The starting design is an antibody Fv, modelled with its heavy chain (HC) lying across a helical face of the target and its light chain (LC) against a neighbouring loop. The target is an ArnR1-like winged helix-turn-helix domain-containing protein from a Candidatus Aenigmatarchaeota archaeon.

Target sequence, possibly one domain of the protein: MSRIPKESIYILRKLYTWNRIGNKYINVHYVFRAFPKRLRNKKLFKEWVNELVKLELVLLHKNGECISLNKHKLGEIESLIYS

Starting design: VH: QVQLQESGPGLVKPSETLSLTCTVSGGSIIEFGSSSGWIRQPPGKGLEWIGSISEFGAISYNPSLKSRVTISVDTSKNQFSLKMNSMTAADTAVYYCARLDYLDDDEDSEDPIRAFAYWGQGTLVTVSS VL: QSALTQPPSVSGAPGQRVAISCTGSSANIGAGDPVHWYQQLPRTAPKLLIYGNNKRASGVPDRFSGSQSGTSASLVITGLQPEDEADYFCQSFDDSGESNVFGTGTKVTVL

The predicted pose of the binder on its target:
């Protein structure tokens, strides 16, 4: 398993804490705003989300406007956010 | 400031393929917060969304047009293109490239809402023998 | 739904109030997808007027206002001016087709 950046894990933790699983999606910009200002980088954030989508941990909705956690991967997600 | 400009032929023969290009300046095609796409308007009629490129680079199409439309991106030229097969007289329209973008600069305010804030000037495409 | 429904035309004298309805369904406006409004002057590209149901785009006078209720939305122009004569289109996102949908358009005539 590839090493996942801690900022990607932060995205997972926010979605998990906010209970955004399956069809309970949220606009991706809200997740971006949850980062501390010193960590807000639009290019990197886009890359972190893309990696999570490629790993099937995060789902895209509304033509990429919204995201949620893949409910079929909750075990792996929990392992990442609590490690 | 973001600007969009359509280019391509104004006349296409029936059954042939339309090919249009949109050149973007003052911003990048693939950029978090933005989605670029194609919208058409038959003369004297309403607007129809054709398809868009998401801020993550994924492409979405209007289901009614999906079987004959291809949108592609050339990030090195900051351009995106529309290819539409099997053109008929019903496809005669002004073709616009347009861009969804967030309107509020203060990210601490309300809901993040996007709308088609930037439009090209449009290019008329006529389908005729 | 392939298009949101708008009246074909409305008219008013200068200074009067006109309202333009935009009717959708439970798959778009009724699902909570925001409504946006565009003004199209003759032979020009559409220009964003109202976004997010009720927010005015930069430079848009406060005589333009928008609202949404249920599966419908409304654009209101008060203090109608001759330069307001244009076509107006609403737009939302349709969840069932996963697509952007525009209204059928309304021509505003200033008498």
């Amino acid at each position: 398993m590839s090493r996942i950046p801690k900022e990607s894990i932060y995205i997972l933790r926010k979605l998990y804490t906010w209970n955004r699983i399956g069809n309970k999606y949220i606009n991706v910009h809200y997740v971006f705003r949850a980062f501390p200002k010193r960590l807000r980088n639009k290019k990197l954030f886009k890359e972190w989300v893309n990696e999570l989508v490629k790993l099937e941990l995060v789902l895209l909705h509304k033509n990429g406007e919204c995201i949620s956690l893949n409910k079929h991967k909750l075990g792996e997600i929990e392992s990442l956010i609590y490690s | 400031q973001v600007q969009l400009q359509e280019s391509g032929p104004g006349l296409v023969k029936p059954s042939e393929t339309l090919s249009l290009t949109c050149t973007v300046s003052g911003g990048s095609i693939i950029e978090f917060g933005s989605s670029s796409g194609w919208i058409r308007q038959p003369p004297g009629k309403g607007l129809e969304w054709i398809g868009s490129i998401s801020e993550f680079g994924a492409i979405s199409y209007n289901p009614s047009l999906k079987s004959r439309v291809t949108i592609s991106v050339d990030t090195s030229k900051n351009q995106f293109s529309l290819k539409m097969n099997s053109m008929t007289a019903a496809d005669t329209a002004v073709y616009y490239c347009a861009r969804l973008d967030y309107l509020d600069d203060d990210e601490d305010s309300e809901d993040p809402i996007r709308a088609f804030a930037y439009w090209g000037q449009g290019t008329l495409v006529t389908v005729s023998s | 739904q392939s298009a949101l429904t708008q009246p074909p035309s409305v008219s008013g004298a200068p200074g009067q109030r006109v309202a333009i309805s935009c009717t959708g369904s439970s798959a778009n406006i009724g699902a909570g997808d925001p409504v946006h409004w565009y003004q199209q002057l003759p032979r020009t590209a559409p220009k964003l007027l109202i976004y997010g149901n009720n927010k005015r785009a930069s430079g848009v006078p406060d005589r333009f206002s928008g609202s949404q209720s249920g599966t419908s939305a409304s654009l209101v122009i008060t203090g109608l001016q001759p330069e307001d004569e244009a076509d107006y289109f609403c737009q939302s996102f349709d969840d069932s087709g996963e697509s952007n949908v525009f209204g059928t358009g309304t021509k505003v005539t200033v008498l």

All structures and changes in binding here come from computation, not measurement. Residues are numbered sequentially along each chain, not by an antibody scheme.

HC F32 in CDR-H1 rests among target V28, H29, F32, K42 and F45, while HC F56 in CDR-H2 covers target V28, K46, V49, N50, L60 and G64. CDR-H3 runs along target N27, H29, Y30 and R33 and also reaches E65. The target loop bearing K62 and N63 meets HC S60 and LC D33, F93 and E98. Each mutant is made from and compared with the reference, the best design so far, which at first is the starting design.

HC F32Y with HC S54D sharply decreases predicted affinity. In the reference, HC F32 fills a largely hydrophobic patch and HC S54, in CDR-H2, grazes target N63 and G64. The mutant cannot be placed reliably on the target, and the effects of the added hydroxyl and the added charge cannot be separated.

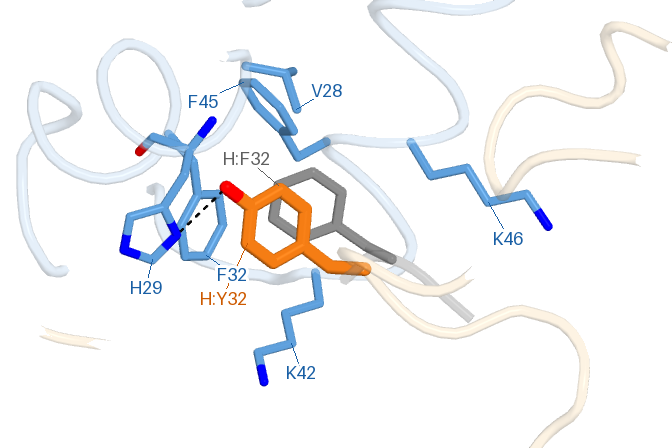
HC F32Y among target V28, H29, F32, K42, F45 and K46, with the old side chain gray, the new one orange and the target's residues blue. Throughout, dashed lines are the polar contacts of just the one model drawn; only those that persist from model to model count as bonds in the text.

The mutant carrying HC Y102T and LC F93E scores far below the reference. HC Y102 in CDR-H3 hydrogen-bonds to target N27 and lies against H29, and LC F93 in CDR-L3 leans on target K62 and N63. Without these rings no dependable pose emerges. Lost aromatic packing at either site is a plausible cause.

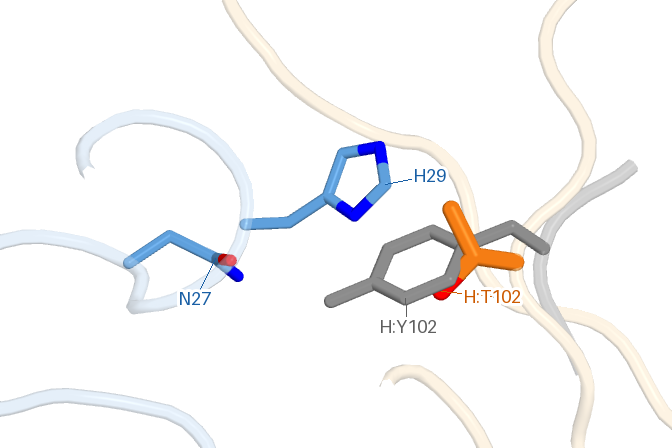
HC Y102T beside target N27 and H29.

With LC D95Q and LC E98Y, predicted affinity decreases. Both lie in CDR-L3, where D95 skims target K62 and E98 has a backbone hydrogen bond with target N63. Removing acids near a target lysine may weaken electrostatic attraction, but the mutant's placement is too uncertain to show this.

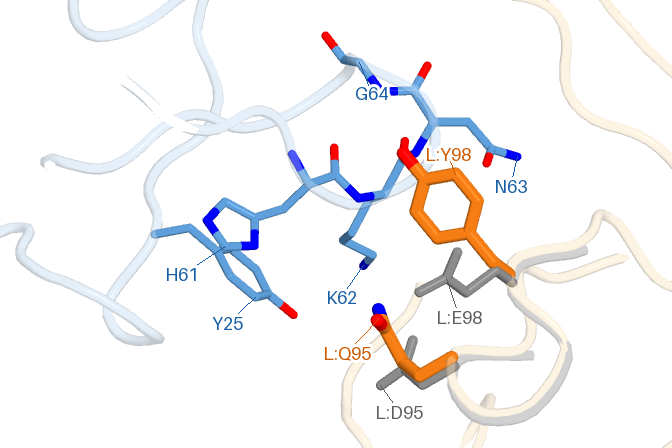
LC E98Y and D95Q, overlaid on the reference pose, near target Y25, H61, K62, N63 and G64.

HC L100K greatly increases predicted affinity. The leucine, at the base of CDR-H3, has no lasting contact with the target, whereas the lysine forms a salt bridge with target E65. A long, positive side chain appears well suited to reaching that acid. Elsewhere HC I30 settles against target K46, HC W49 meets target N63 and HC E107 gains a backbone hydrogen bond with target H29, while HC D111 loses its bond to target Y30. This mutant becomes the reference.

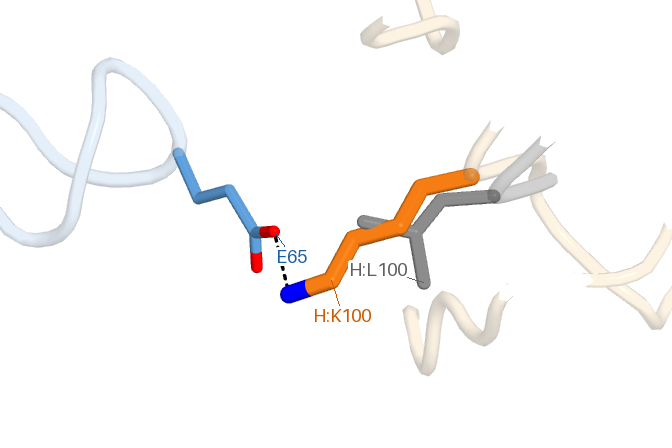
HC L100K and target E65.

Combining HC F56S and HC S60G, both in CDR-H2, brings a large decrease in predicted affinity. The phenylalanine covers the patch around target V28, V49 and L60, and HC S60 hydrogen-bonds to target N63. Serine is too small to replace the ring, and glycine has no hydroxyl to offer. Either loss could explain why the mutant has no trustworthy pose.

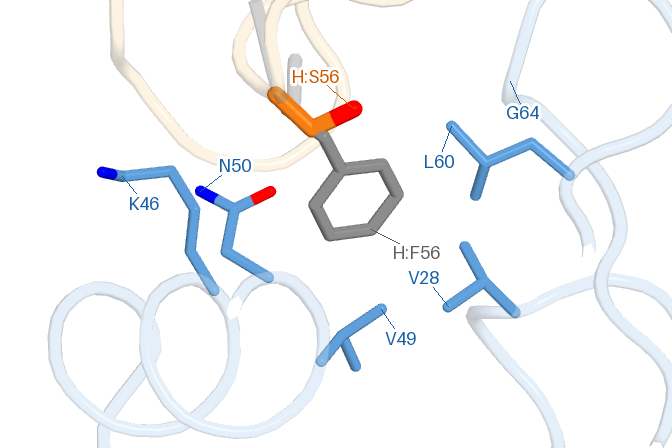
HC F56S, overlaid on the reference pose, with target V28, K46, V49, N50, L60 and G64.

HC F32L with LC D95Y scores about level with the reference. The leucine keeps contact with target F32, K42 and F45 but no longer reaches V28. LC D95, which in this reference forms a salt bridge with target K62, gives way to a tyrosine lying against that lysine. A smaller hydrophobic residue thus seems tolerable at HC 32, though the two effects could offset each other. Neither substitution is kept.

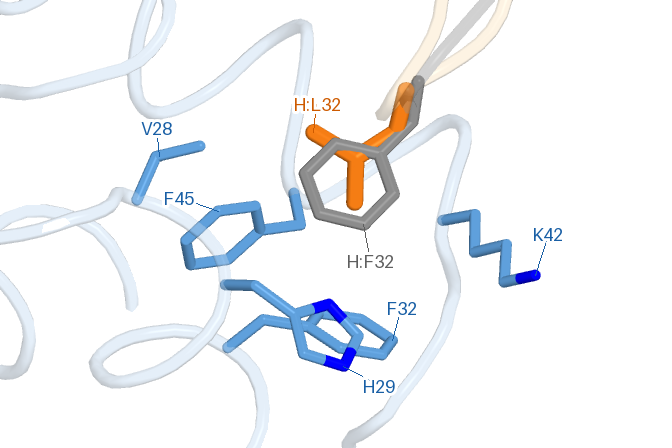
HC F32L with target V28, H29, F32, K42 and F45.

Predicted affinity decreases when CDR-H3 takes HC E110P and HC P112S. The glutamate has a salt bridge with target R33 and a backbone hydrogen bond with target Y30, but its proline replacement only brushes Y30. Serine at HC 112 preserves the contacts with target N27, H29 and Y30. The contacts therefore point toward HC 110, although both substitutions could alter the loop's shape.

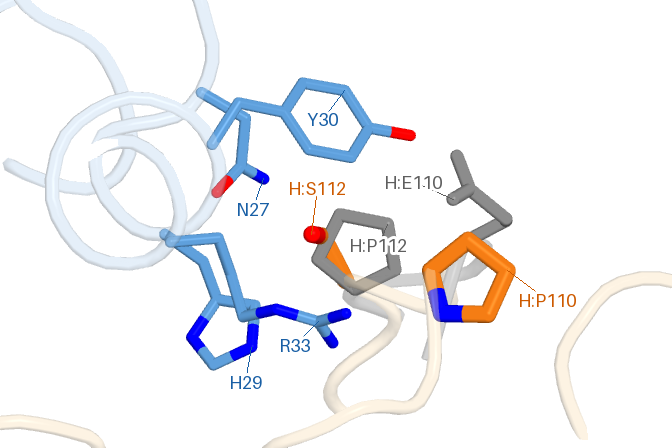
HC P112S and E110P alongside target N27, H29, Y30 and R33.

LC E98L alone scores far below the reference. The glutamate's contact is a backbone hydrogen bond with target N63, which leucine could in principle retain, yet the mutant finds no reliable placement. The contacts do not explain this. The side chain's charge or polarity may matter, which would also fit the earlier mutant containing LC E98Y.

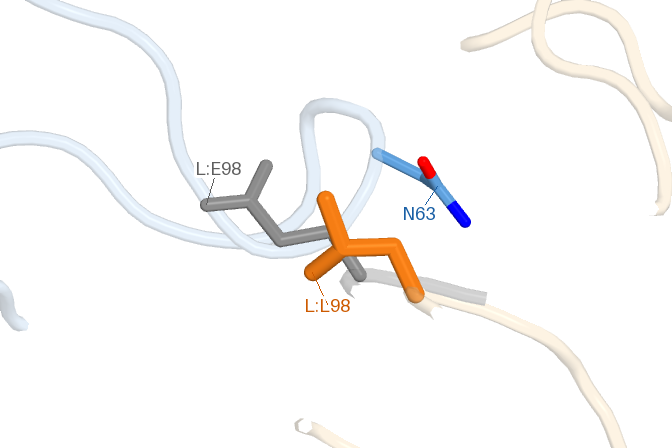
LC E98L next to target N63.

Together, HC E55D and HC S60I strongly decrease predicted affinity. HC E55 in CDR-H2 lightly touches target V28, K46 and G64, and the shorter aspartate falls short of V28. Isoleucine still sits against target N63 but cannot make the serine's hydrogen bond, and CDR-H3 loses backbone bonds with target H29 and R33. These losses may outweigh the gains, which include a salt bridge from HC R114 to target E65.

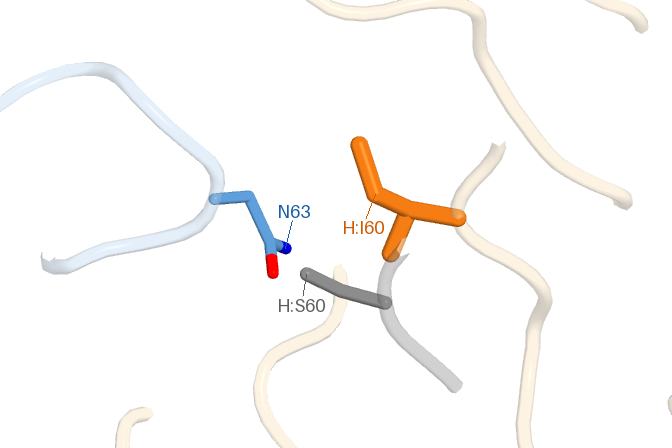
HC S60I next to target N63.

HC F56Y and HC Y102F leave predicted affinity essentially unchanged. Tyrosine at HC 56 keeps target K46, V49, N50 and L60 while losing V28, and phenylalanine at HC 102 lies on target H29 as the tyrosine does. At both sites the ring seems to count for more than the hydroxyl. The reference stays as it is.

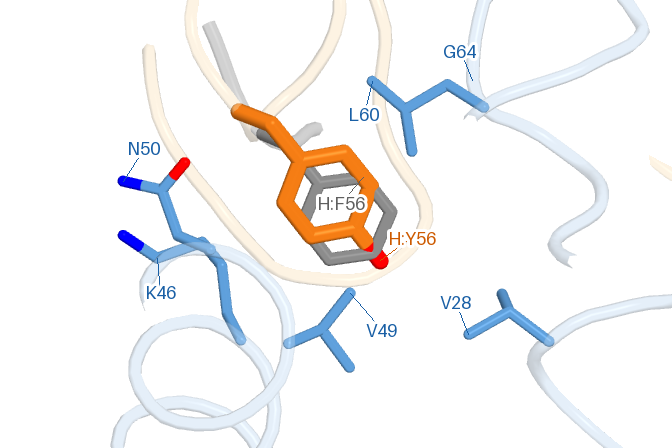
HC F56Y with target V28, K46, V49, N50, L60 and G64.

With HC Y102N, predicted affinity decreases steeply. Asparagine hydrogen-bonds to target H29 in place of the ring's packing, and acidic residues further along CDR-H3 change partners, with HC D108 letting go of target R33 and K37. Set beside the tolerated phenylalanine, this suggests that target H29 favors a broad aromatic face over a small polar partner.

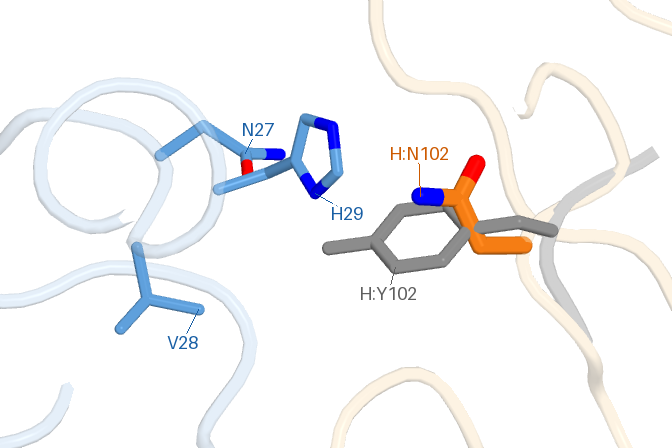
HC Y102N beside target N27, V28 and H29.

The pairing of HC F32L with LC F93S scores far below the reference. It replaces the HC ring that touches target V28, F32, K42 and F45 and the LC ring on target K62 and N63, and no convincing pose results. Since HC F32L is tolerated in an earlier mutant, suspicion falls on LC F93S, whose small side chain offers little surface to the target loop.

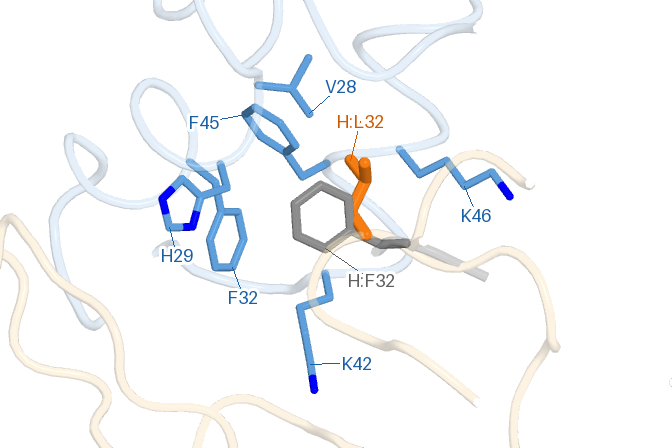
HC F32L among target V28, H29, F32, K42, F45 and K46.

The pairing of HC E55Q with HC S60Y scores above the reference. Where the glutamate makes only glancing contact, glutamine hydrogen-bonds to the backbone of target G64, perhaps because an amide can donate a hydrogen bond and a carboxylate cannot. Tyrosine gives up the serine's bond to target N63 but still lies against it. Backbone hydrogen bonds also form from HC I30 to target K46 and from HC F56 to target N50, while the HC K100 salt bridge drops out. Neither substitution can be credited alone, and both pass into the new reference.

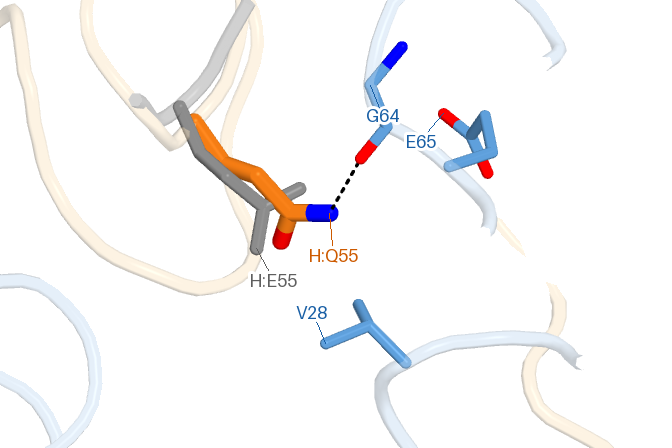
HC E55Q near target V28, G64 and E65.

HC Y60I with LC F93H greatly decreases predicted affinity. Isoleucine stays against target N63, and histidine trades the phenylalanine's packing on target K62 and N63 for a hydrogen bond to N63. HC F56 also loses its backbone bond with target N50. Either substitution could be responsible, since isoleucine at HC 60 and polar residues at LC 93 both appear in earlier low-scoring mutants.

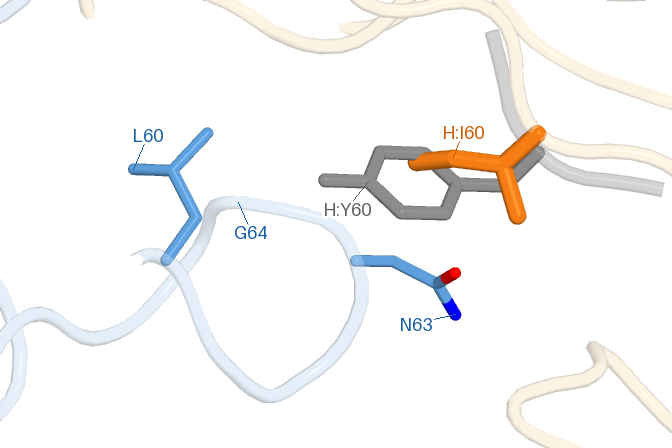
HC Y60I near target L60, N63 and G64.

HC F32Y with HC R114M increases predicted affinity. The tyrosine keeps the phenylalanine's contacts and adds packing and a hydrogen bond to target H29. In CDR-H3, methionine rests against target E65 where the arginine forms a salt bridge, and HC K100 regains its own bridge to that acid, suggesting that one positive partner is enough. HC Y102 and P112 gain hydrogen bonds with target N27, while LC E98 loses its backbone bond with target N63. Both substitutions enter the reference. In hindsight, HC S54D is the likelier problem in the first mutant, though the surrounding sequence differs.

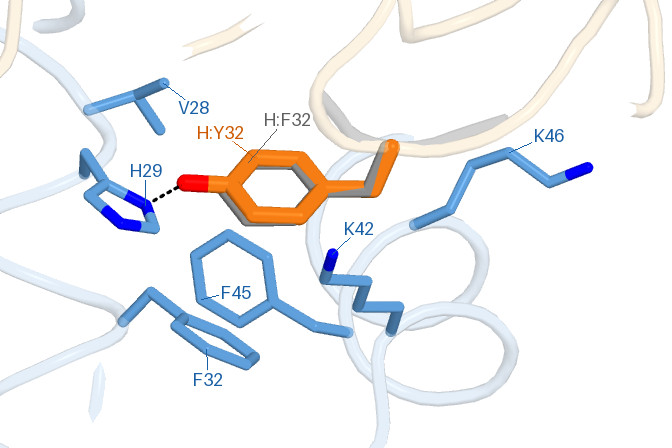
HC F32Y with target V28, H29, F32, K42, F45 and K46.

A mutant with HC F56V and HC D108T scores far below the reference. Valine retains target V49 and L60 but loses V28, K46 and N50, including the backbone hydrogen bond. In CDR-H3, the aspartate lies against target R33 and forms a salt bridge with R40, whereas threonine makes no stable contact. Reduced hydrophobic coverage and the lost charge pair may both contribute.

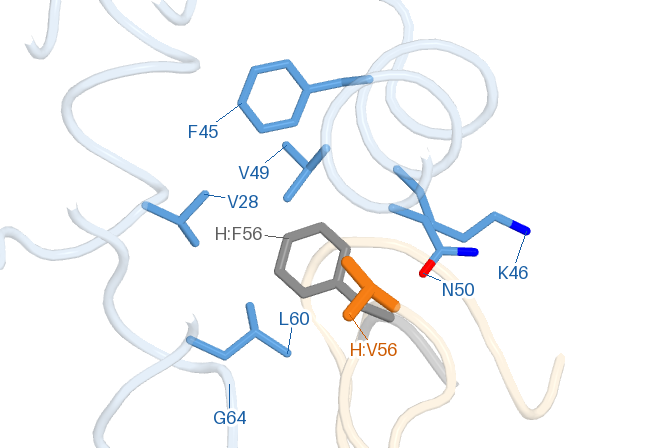
HC F56V with target V28, F45, K46, V49, N50, L60 and G64.

HC D104N makes no appreciable difference to predicted affinity. Aspartate and asparagine alike only graze target R33, so this CDR-H3 charge seems to contribute little. The substitution is not carried forward.

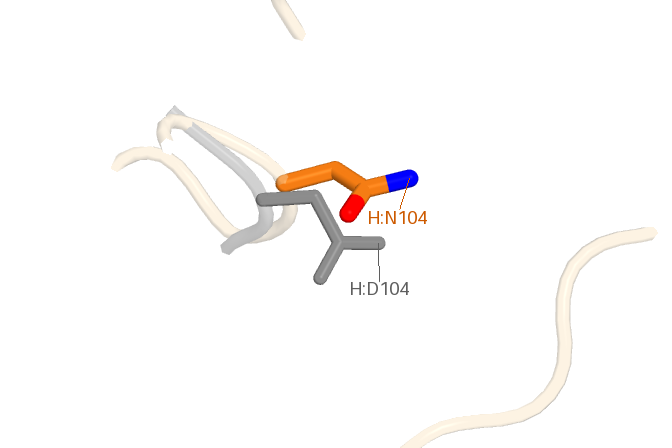
HC D104N, with no target residue close enough to be drawn.

The best design overall carries HC F32Y, E55Q, S60Y, L100K and R114M with an unchanged LC, and its predicted affinity is far above that of the starting design.

Final design: VH: QVQLQESGPGLVKPSETLSLTCTVSGGSIIEYGSSSGWIRQPPGKGLEWIGSISQFGAIYYNPSLKSRVTISVDTSKNQFSLKMNSMTAADTAVYYCARKDYLDDDEDSEDPIMAFAYWGQGTLVTVSS VL: QSALTQPPSVSGAPGQRVAISCTGSSANIGAGDPVHWYQQLPRTAPKLLIYGNNKRASGVPDRFSGSQSGTSASLVITGLQPEDEADYFCQSFDDSGESNVFGTGTKVTVL

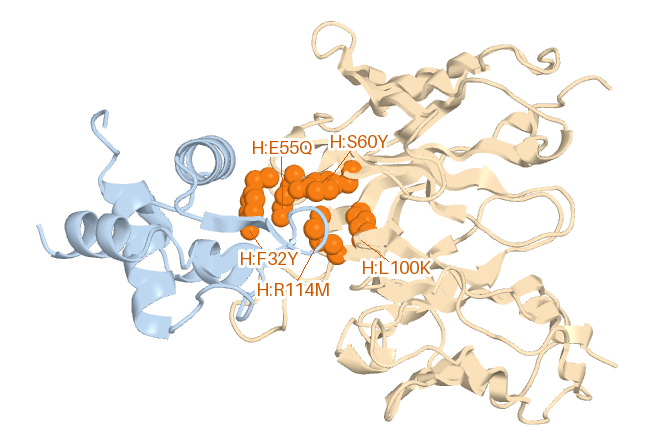
The whole final complex, with the target pale blue, the binder pale orange and the side chains that differ from the start as orange spheres.

The predictions favor a binder that covers the target's helical face with large side chains. HC 32 suits tyrosine, which reaches both the hydrophobic patch around target F45 and the polar H29, although phenylalanine and leucine also serve. Phenylalanine or tyrosine suits HC 56, over target V49 and L60, and HC 102, against target H29. At the target's K62 to G64 loop, the favored set is LC F93, an acid at LC 33 facing the lysine, and HC Q55 with Y60, whose benefit is seen only as a pair.

The predictions also favor matched charges. The clearest single gain is lysine at HC 100 opposite target E65, with methionine acceptable beside it at HC 114. The acidic stretch of CDR-H3, including HC D105, D108 and E110, faces target K42, R40 and R33, and LC E98 is best retained even though its role is unclear. The substitutions most clearly to avoid are a small polar residue at HC 102 and leucine at LC 98. Paired substitutions also argue, less directly, against shrinking HC 56, making LC 93 polar, placing aspartate at HC 54 or isoleucine at HC 60, and removing the CDR-H3 acids that meet the target's arginines.